# Designing a minibinder for an Actinomycetota ATP-binding protein

The target was an ATP-binding protein from Actinomycetota, or possibly one domain of it.

Target sequence: MTCPAERAWCVVVPHQPRGARMARHRLSTELVDTIRPGFLADVVAVLAELVGNSVLHAQPLPGEVIRVAWRHHVEGDTDVVQVRVTDGGGAAPPQVRDTDLDSLDGRGLHIVTALATSWGADRDGLGQSVWAELRAPAGEPTAPPGGATAATDLLARR

Starting minibinder: SSEIVRKGQAILEKGRRYGPSQEDELRREAYRAIEELRAKGYSLEEIDEVYDVVDEAIDEMYRRSR

Backbone model:
């Protein structure tokens, strides 16, 4: 029933810019020895966009917080990381199959779109979540020999 | 480092001139700056200051426009 060894983390941070730093730091600390530095940088960029949108454009959860979660597992020779940010949602919370994501112009998920294999949103009794999944070849957590990722080129073309 | 400080100052200056309709433009410019730092070998810990500046600049941009 369960996938191969999966590690999962969840933190609750303030619904403020300092909460975004806390989430980035925790994710970086927990994954630095697990995935390649270049892939970690891509995951951090996606997290930064998701949390930034939550702080600016969504209501907090009770207690003026948001929930940030991530998971890691390996499929063959591929690292898979999923990131999820949960907040109280906006006035008209988006859904994955709904045009509301397209009509919520202030959300800007350009980094997520450029780097994630897939992403989406869902809602439950606690609030609204936006999630993204990223994939990269597995390897040692060392400085990447190749340098910058292709994501920068994609963003520059836009 | 001085390059991180310089890029952070540029983001703050643009954020003071930009309004909410330019949030996406500021984010794209900032992430381009971050990618340049990554290409030069700066660590994520070193770059975290730039991420902090981006978040604060955009947050202040919205607070100012209310």
């Amino acid at each position: 029933m369960t996938c191969p060894a999966e590690r999962a983390w969840c933190v609750v941070v303030p619904h403020q810019p300092r909460g975004a730093r806390m989430a980035r730091h925790r994710l970086s600390t927990e994954l630095v020895d697990t995935i390649r530095p270049g892939f970690l940088a891509d995951v951090v960029a996606v997290l930064a966009e998701l949390v930034g949108n939550s702080v600016l454009h969504a209501q907090p959860l009770p207690g003026e917080v948001i929930r940030v979660a991530w998971r890691h597992h390996v499929e063959g020779d591929t690292d898979v990381v999923q990131v999820r940010v949960t907040d109280g949602g906006g006035a008209a919370p988006p859904q994955v199959r709904d045009t509301d994501l397209d009509s919520l112009d202030g959300r800007g998920l350009h980094i997520v779109t450029a780097l994630a294999t897939s992403w989406g949103a869902d809602r439950d009794g606690l609030g609204q979540s936006v999630w993204a999944e990223l994939r990269a070849p597995a390897g040692e957590p060392t400085a990447p020999p190749g340098g910058a990722t292709a994501a920068t080129d994609l963003l520059a073309r836009r | 480092s001085s390059e991180i400080v310089r890029k952070g100052q540029a983001i703050l200056e643009k954020g003071r001139r930009y309004g909410p309709s330019q949030e996406d433009e500021l984010r794209r410019e900032a992430y381009r700056a971050i990618e340049e730092l990554r290409a030069k070998g700066y660590s994520l810990e070193e770059i975290d200051e730039v991420y902090d500046v981006v978040d604060e600049a955009i947050d202040e941009m919205y607070r100012r426009s209310r």

All structures here, and all judgments of whether binding rose, fell or held, came from computation rather than measurement.

## Helix 2 and the contacts around target Pro17

For D24E/E35D, the first round, predicted binding was lower than for the starting design, which remained the reference. Both replacements in the binder's second helix kept a negative charge and changed only its reach. Asp24 had rested against target His110, but the longer Glu24 found no stable partner. Position 35 went from no lasting contact to grazing target Leu155. The binder also shifted, and its Arg38 lost a hydrogen bond to the backbone of target Gly38. Even conservative replacements, it seemed, could disturb distant contacts.

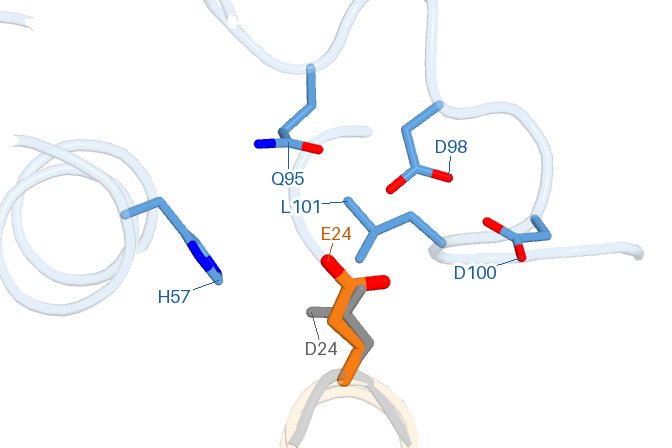
D24E near target His57, Asp100 and Leu101, with the old binder laid onto the new pose; in close-ups the old side chain is gray, the new one orange and the target's residues blue. The close-ups each come from a single predicted structure, whose polar contacts are dashed; the discussion ignores those that don't recur across predictions.

As a result of Q22N/E56N, predicted affinity increased, and this variant became the reference. Loop position 22 had no steady contact before or after. On helix 3, Glu56 had only brushed target Pro17, whereas Asn56 packed against it. A shorter, neutral side chain may sit more comfortably beside that nonpolar ring, though neither replacement was tried alone. The gain came despite binder Asp52 losing its salt bridge to target Arg24.

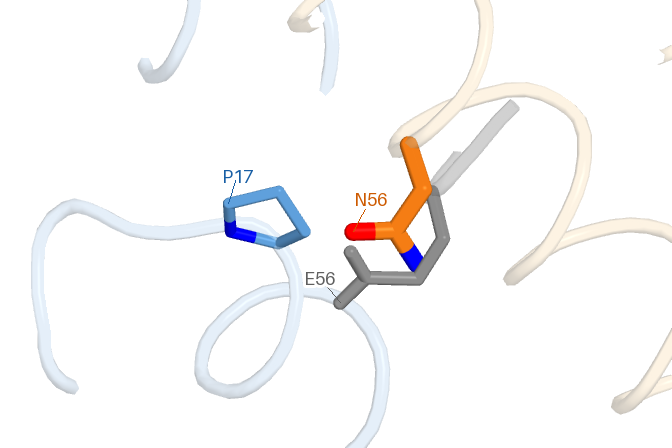
E56N beside target Pro17.

R27I/D55E, in round 3, left the reference as by far the better predicted binder. Binder Arg27 had lightly touched target Gly52, Asn53 and Leu56, while Asp55 had packed on target Pro17 and formed a salt bridge with target Arg24. The variant could not be placed reliably on the target. Removing the long, charged arginine or lengthening the well-placed aspartate could each have been responsible.

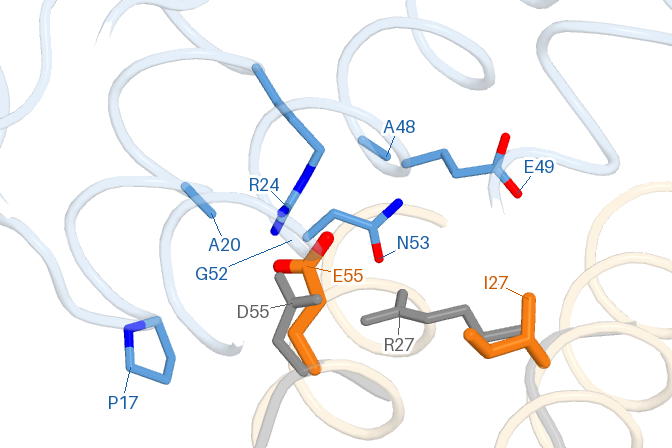
R27I/D55E with target Pro17, Arg24, Gly52 and Asn53, the variant laid onto the earlier design's pose.

With Y31L/N56L, modelled binding weakened sharply. Leu31 still packed on target Ile111, as the tyrosine had, but Leu56 gave up the contact that asparagine had made with target Pro17, and binder Asp55 lost that proline too. A new hydrogen bond from binder Asp48 to target His25 and a restored bridge from Asp52 to target Arg24 did not compensate. A more hydrophobic side chain was evidently no guarantee of packing on Pro17.

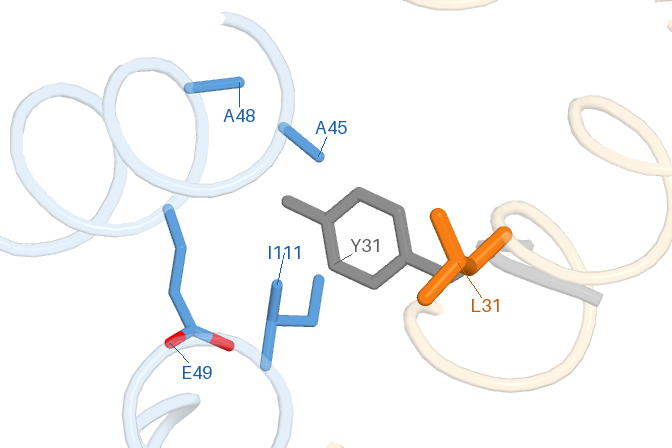
Y31L among target Ala45, Ala48, Glu49 and Ile111.

## The His57 end and the length of the interface

Round 5 assessed E23R, which fell far short of the reference in predicted binding. Glu23, near the start of helix 2, had packed against target His57 and hydrogen-bonded to it. Arg23 lay against target Leu56 instead, the binder moved, and its Tyr62 also lost His57. A carboxylate can accept a hydrogen bond from a histidine ring, while arginine is a donor, so the charge reversal probably removed an anchor.

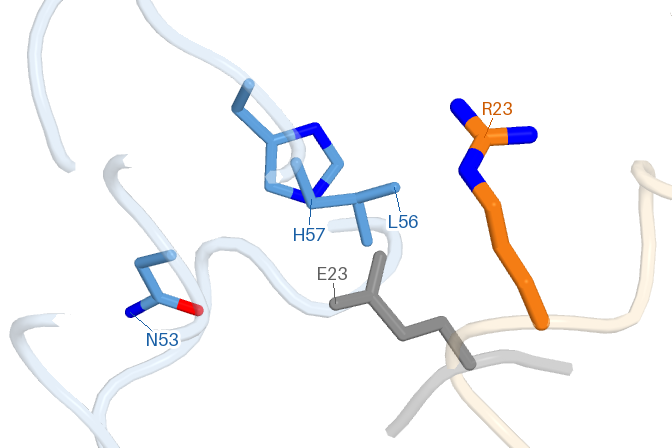
E23R beside target Asn53, Leu56 and His57.

For R32E, computed binding was about steady, and the reference was kept. Binder Arg32 had only skimmed Ala156 in the target's C-terminal tail, and Glu32 made no lasting contact. This charge reversal was likely tolerated because the position contributed little to the interface.

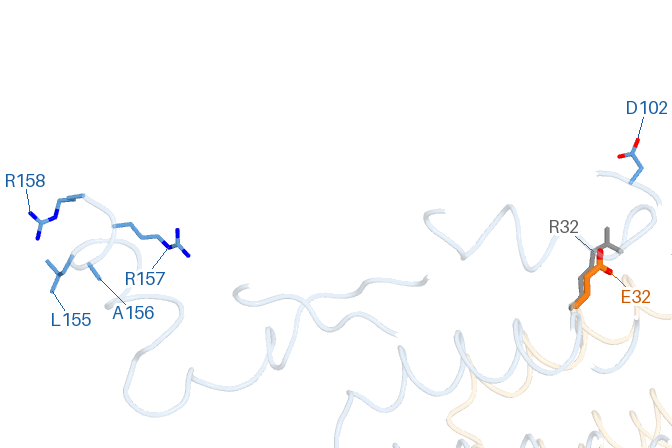
R32E near target Asp102 and the tail from Leu155 to Arg158.

As a result of E23K/D59Q, predicted affinity decreased steeply. The pair removed both the hydrogen bond from Glu23 to target His57 and the aspartate at helix 3 position 59, which had packed on target Pro17 and Leu56. No trustworthy bound arrangement emerged. Round 5 made the positive charge at 23 a natural suspect, but the part played by Gln59 could not be separated.

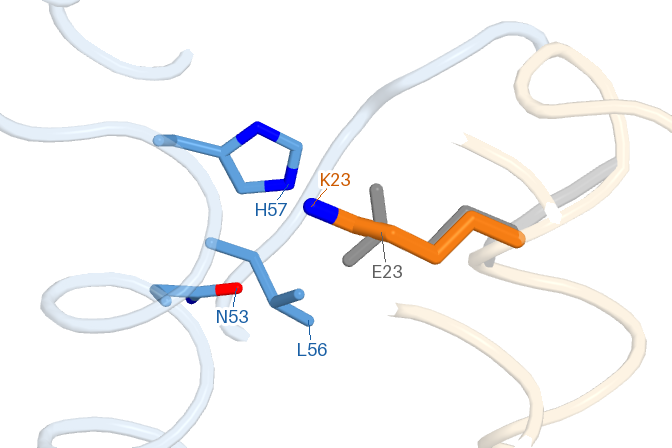
E23K with target Asn53, Leu56 and His57, the variant laid onto the earlier design's pose.

When L44F went in, the reference remained much the stronger predicted binder. Leu44, at the start of helix 3, had nestled against target Leu40 and Ala41. Phe44 held no steady contact, and the binder shifted, with its Asp24 now touching target Gly108. Both side chains are hydrophobic, so shape was the likely problem: a rigid, flat ring may not fit where a branched leucine did.

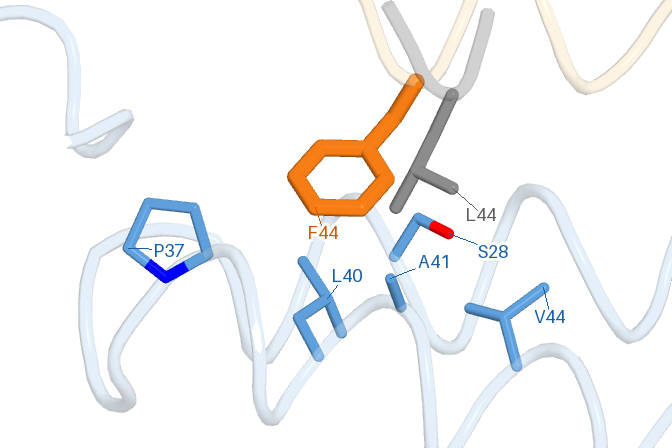
L44F beside target Leu40, Ala41 and Val44.

With E23Q, predicted binding weakened greatly. Glutamine is nearly the same size as glutamate and can still form hydrogen bonds, yet Gln23 left target His57 for Leu56, as arginine had. The bridge from binder Asp52 to target Arg24 returned without rescuing the design. This single replacement suggested that position 23 needed the negatively charged carboxylate itself.

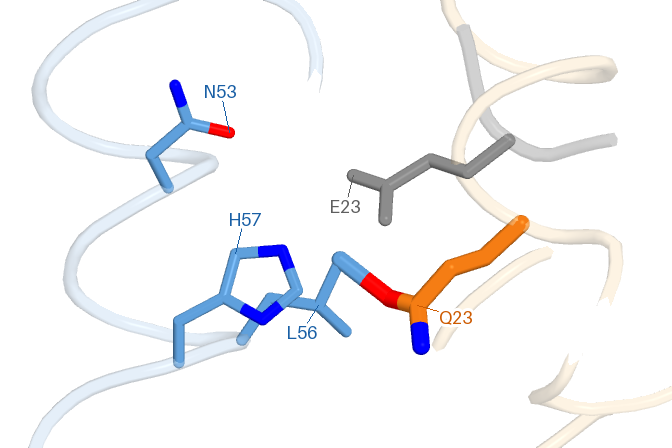
E23Q beside target Asn53, Leu56 and His57.

Round 10 tested E35T/Y51M, and the variant was predicted to bind far less well than the reference. Binder Glu35 had merely grazed target Ala148 and Thr152, but Tyr51, in the middle of helix 3, had covered target Arg24, Val44, Ala45 and Ala48. The variant had no dependable pose. Trading that broad ring for a slender methionine seemed the likelier cause, although the round did not isolate it.

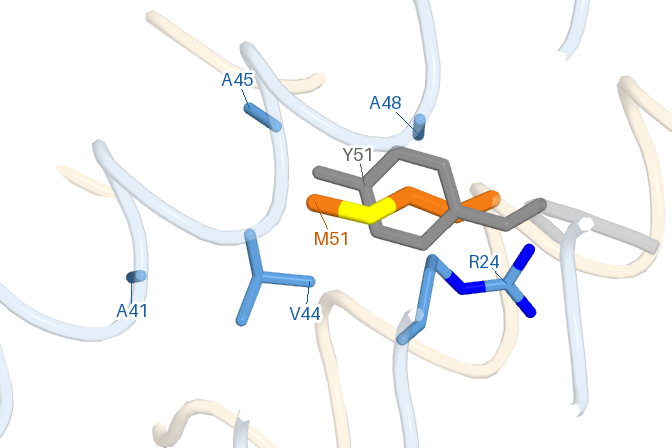
Y51M among target Arg24, Val44, Ala45 and Ala48.

For E23Y/D59M, computed binding was much lower. Tyr23 lost the glutamate's hold on target His57 and found no steady substitute. Met59 kept the aspartate's contact with target Pro17 and exchanged Leu56 for Val55. The binder settled differently, with Asp24 hydrogen-bonding to target His57, Arg27 bonding to target Asn53, and Tyr51 coming off target Val44. Since losing Glu23 had been costly alone, the result said little about methionine at 59.

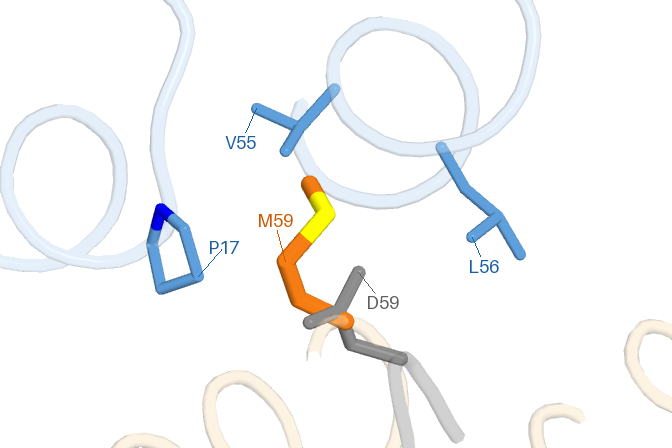
D59M beside target Pro17, Val55 and Leu56.

As a result of R27L, predicted affinity dropped heavily. Binder Arg27 had made only glancing contact with target Gly52, Asn53 and Leu56, yet the leucine variant could not be docked with confidence. Those light contacts did not explain so large a loss. Arginine's reach or charge may have mattered, which would also fit the isoleucine variant in round 3.

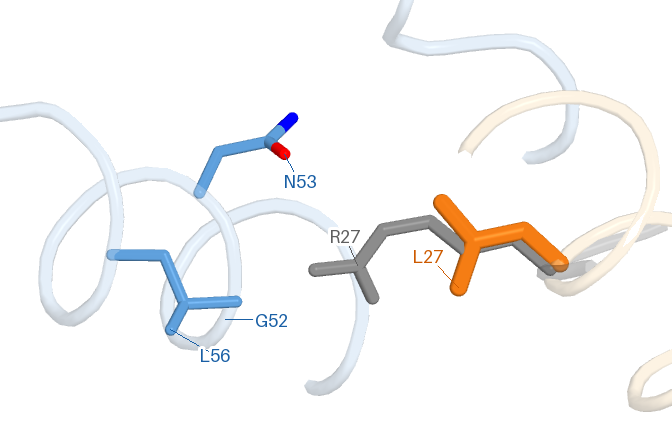
R27L with target Gly52, Asn53 and Leu56, the variant laid onto the earlier design's pose.

## Helix 3 and the Pro17, Val55 and Leu56 patch

Once D59Y was made, the reference was outperformed by a wide margin in predicted binding, and the variant took its place. Asp59 had packed on target Pro17 and Leu56, and Tyr59 kept both while adding Val55. Aromatic rings pack well against proline, and tyrosine probably covered this nonpolar patch without the cost of burying a charge. Farther along the helix, binder Glu49 gained a salt bridge to target Arg21.

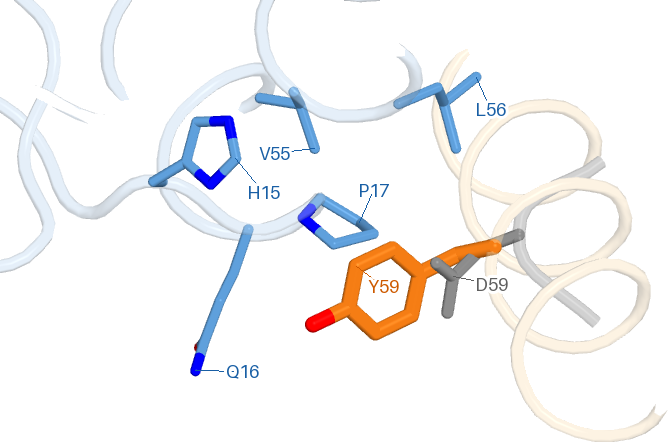
D59Y among target Gln16, Pro17, Val55 and Leu56.

With Y59R, modelled binding weakened, so tyrosine stayed. Arg59 still reached target Pro17 and Leu56, but the Val55 contact disappeared, as did the bridge from binder Glu49 to target Arg21. This undid the contacts gained in the previous round and suggested that the patch preferred a broad, uncharged ring to a long, charged chain.

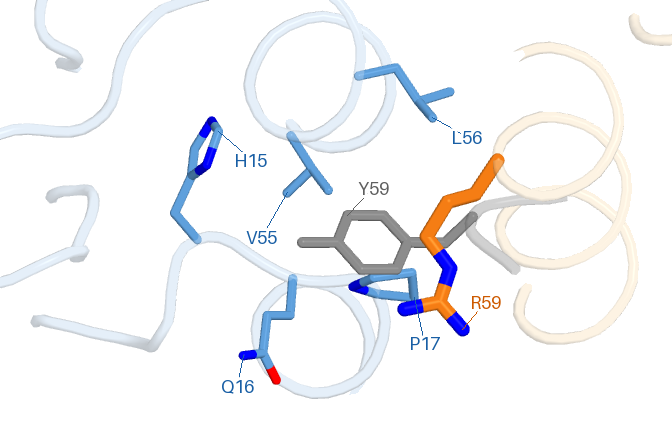
Y59R among target Gln16, Pro17, Val55 and Leu56.

Round 15 assessed L44F/D55P, which badly underperformed the reference in the predictions. The leucine that had packed on target Leu40 and Ala41 was gone, along with the aspartate that had engaged target Pro17 and Arg24, and no reliable pose was found. Proline lacks both the charge for that salt bridge and the backbone NH that sustains a helix. However, L44F had already been damaging alone, so the proline's share was unknown.

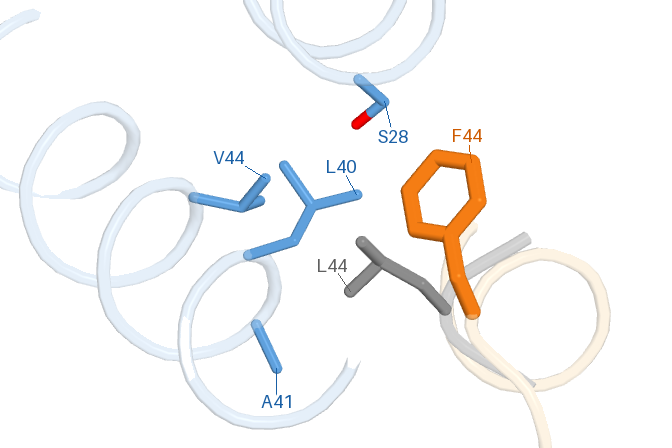
L44F with target Leu40, Ala41 and Val44, the variant laid onto the earlier design's pose.

For N56E/Y62V, predicted binding was far lower. Restoring the original glutamate at 56 reduced the packing on target Pro17 to a light touch. Near the end of helix 3, Tyr62 had lain against target His57, whereas the shorter Val62 packed on Leu56 instead. Binder Asp48 and Glu49 both lost salt bridges to target Arg21, although Asp52 regained target Arg24. Either replacement could have loosened the helix's hold.

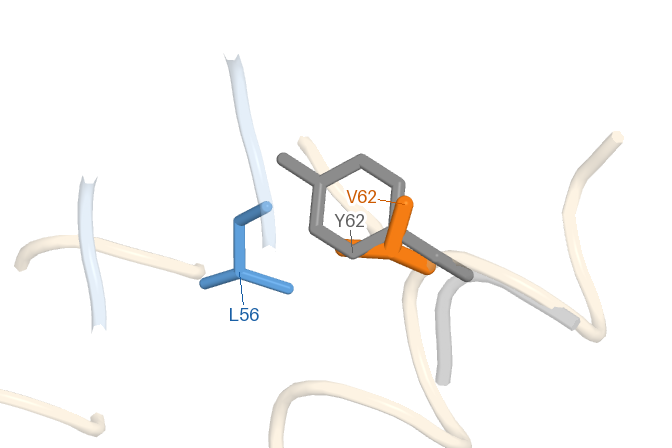
Y62V beside target Leu56, with the old binder laid onto the new pose.

## Around target His110, Ile111 and Leu56

As a result of Y31R/I58L, predicted affinity increased, and the variant became the reference. Tyr31 on helix 2 had packed on target Ile111; Arg31 kept that contact and extended to His110. Leu58 on helix 3 packed on target Leu56 just as isoleucine had, and binder Asp24 gained contact with target Arg107. Arginine's long stem can lie against nonpolar groups while its charged tip stays exposed, and leucine favors helices more than isoleucine does. Either could have helped.

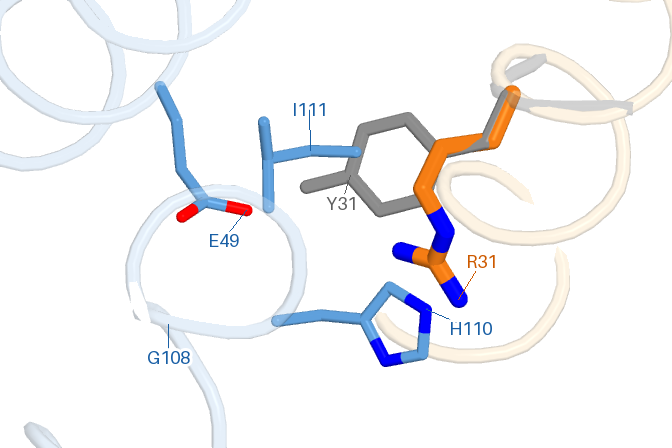
Y31R among target Glu49, Gly108, His110 and Ile111.

## What this target wants from a binder

The best design came from round 17 and carried Q22N, Y31R, E56N, I58L and D59Y. Its modelled interface was confident, and it was predicted to bind far better than the starting design.

Final minibinder: SSEIVRKGQAILEKGRRYGPSNEDELRREARRAIEELRAKGYSLEEIDEVYDVVDNALYEMYRRSR

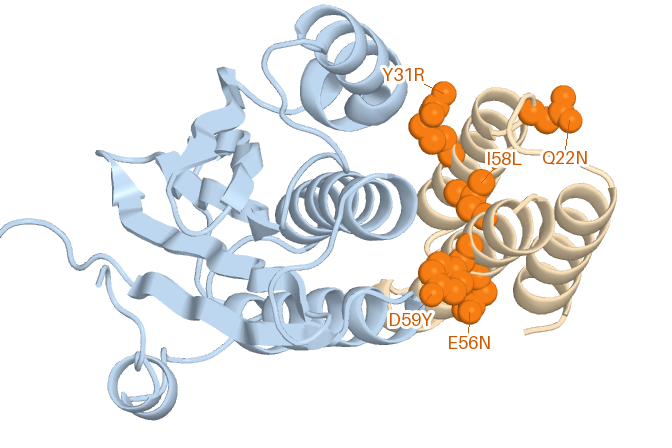
The whole final complex, with the target pale blue, the binder pale orange and the side chains that differ from the start as orange spheres.

On helix 3, the predictions favored a tyrosine at 59 over target Pro17 and Val55, the clearest single gain, and a leucine at 44 against target Leu40, Ala41 and Val44. With less direct evidence, they favored keeping the rings of Tyr51 and Tyr62, a small neutral Asn56 beside target Pro17, and Leu58 on target Leu56. Binder Asp48, Glu49, Asp52 and Asp55 formed an acidic strip facing target Arg21 and Arg24, though extra salt bridges did not always mean better predicted binding.

On helix 2, they favored glutamate at 23 for target His57 and arginine at 27, which ended up hydrogen-bonded to target Asn53. The best design also paired Asp24 with target Arg107, laid Arg31 on target His110 and Ile111, and held target Gly38 and Asp42 with Arg38. Position 32 tolerated either charge.

The predictions argued against giving up the carboxylate at 23, even for glutamine, and against leucine at 27, phenylalanine at 44 or arginine in place of Tyr59. Replacing Asp24, Tyr51, Asp55 or Tyr62 also looked risky, although each was changed only alongside another residue.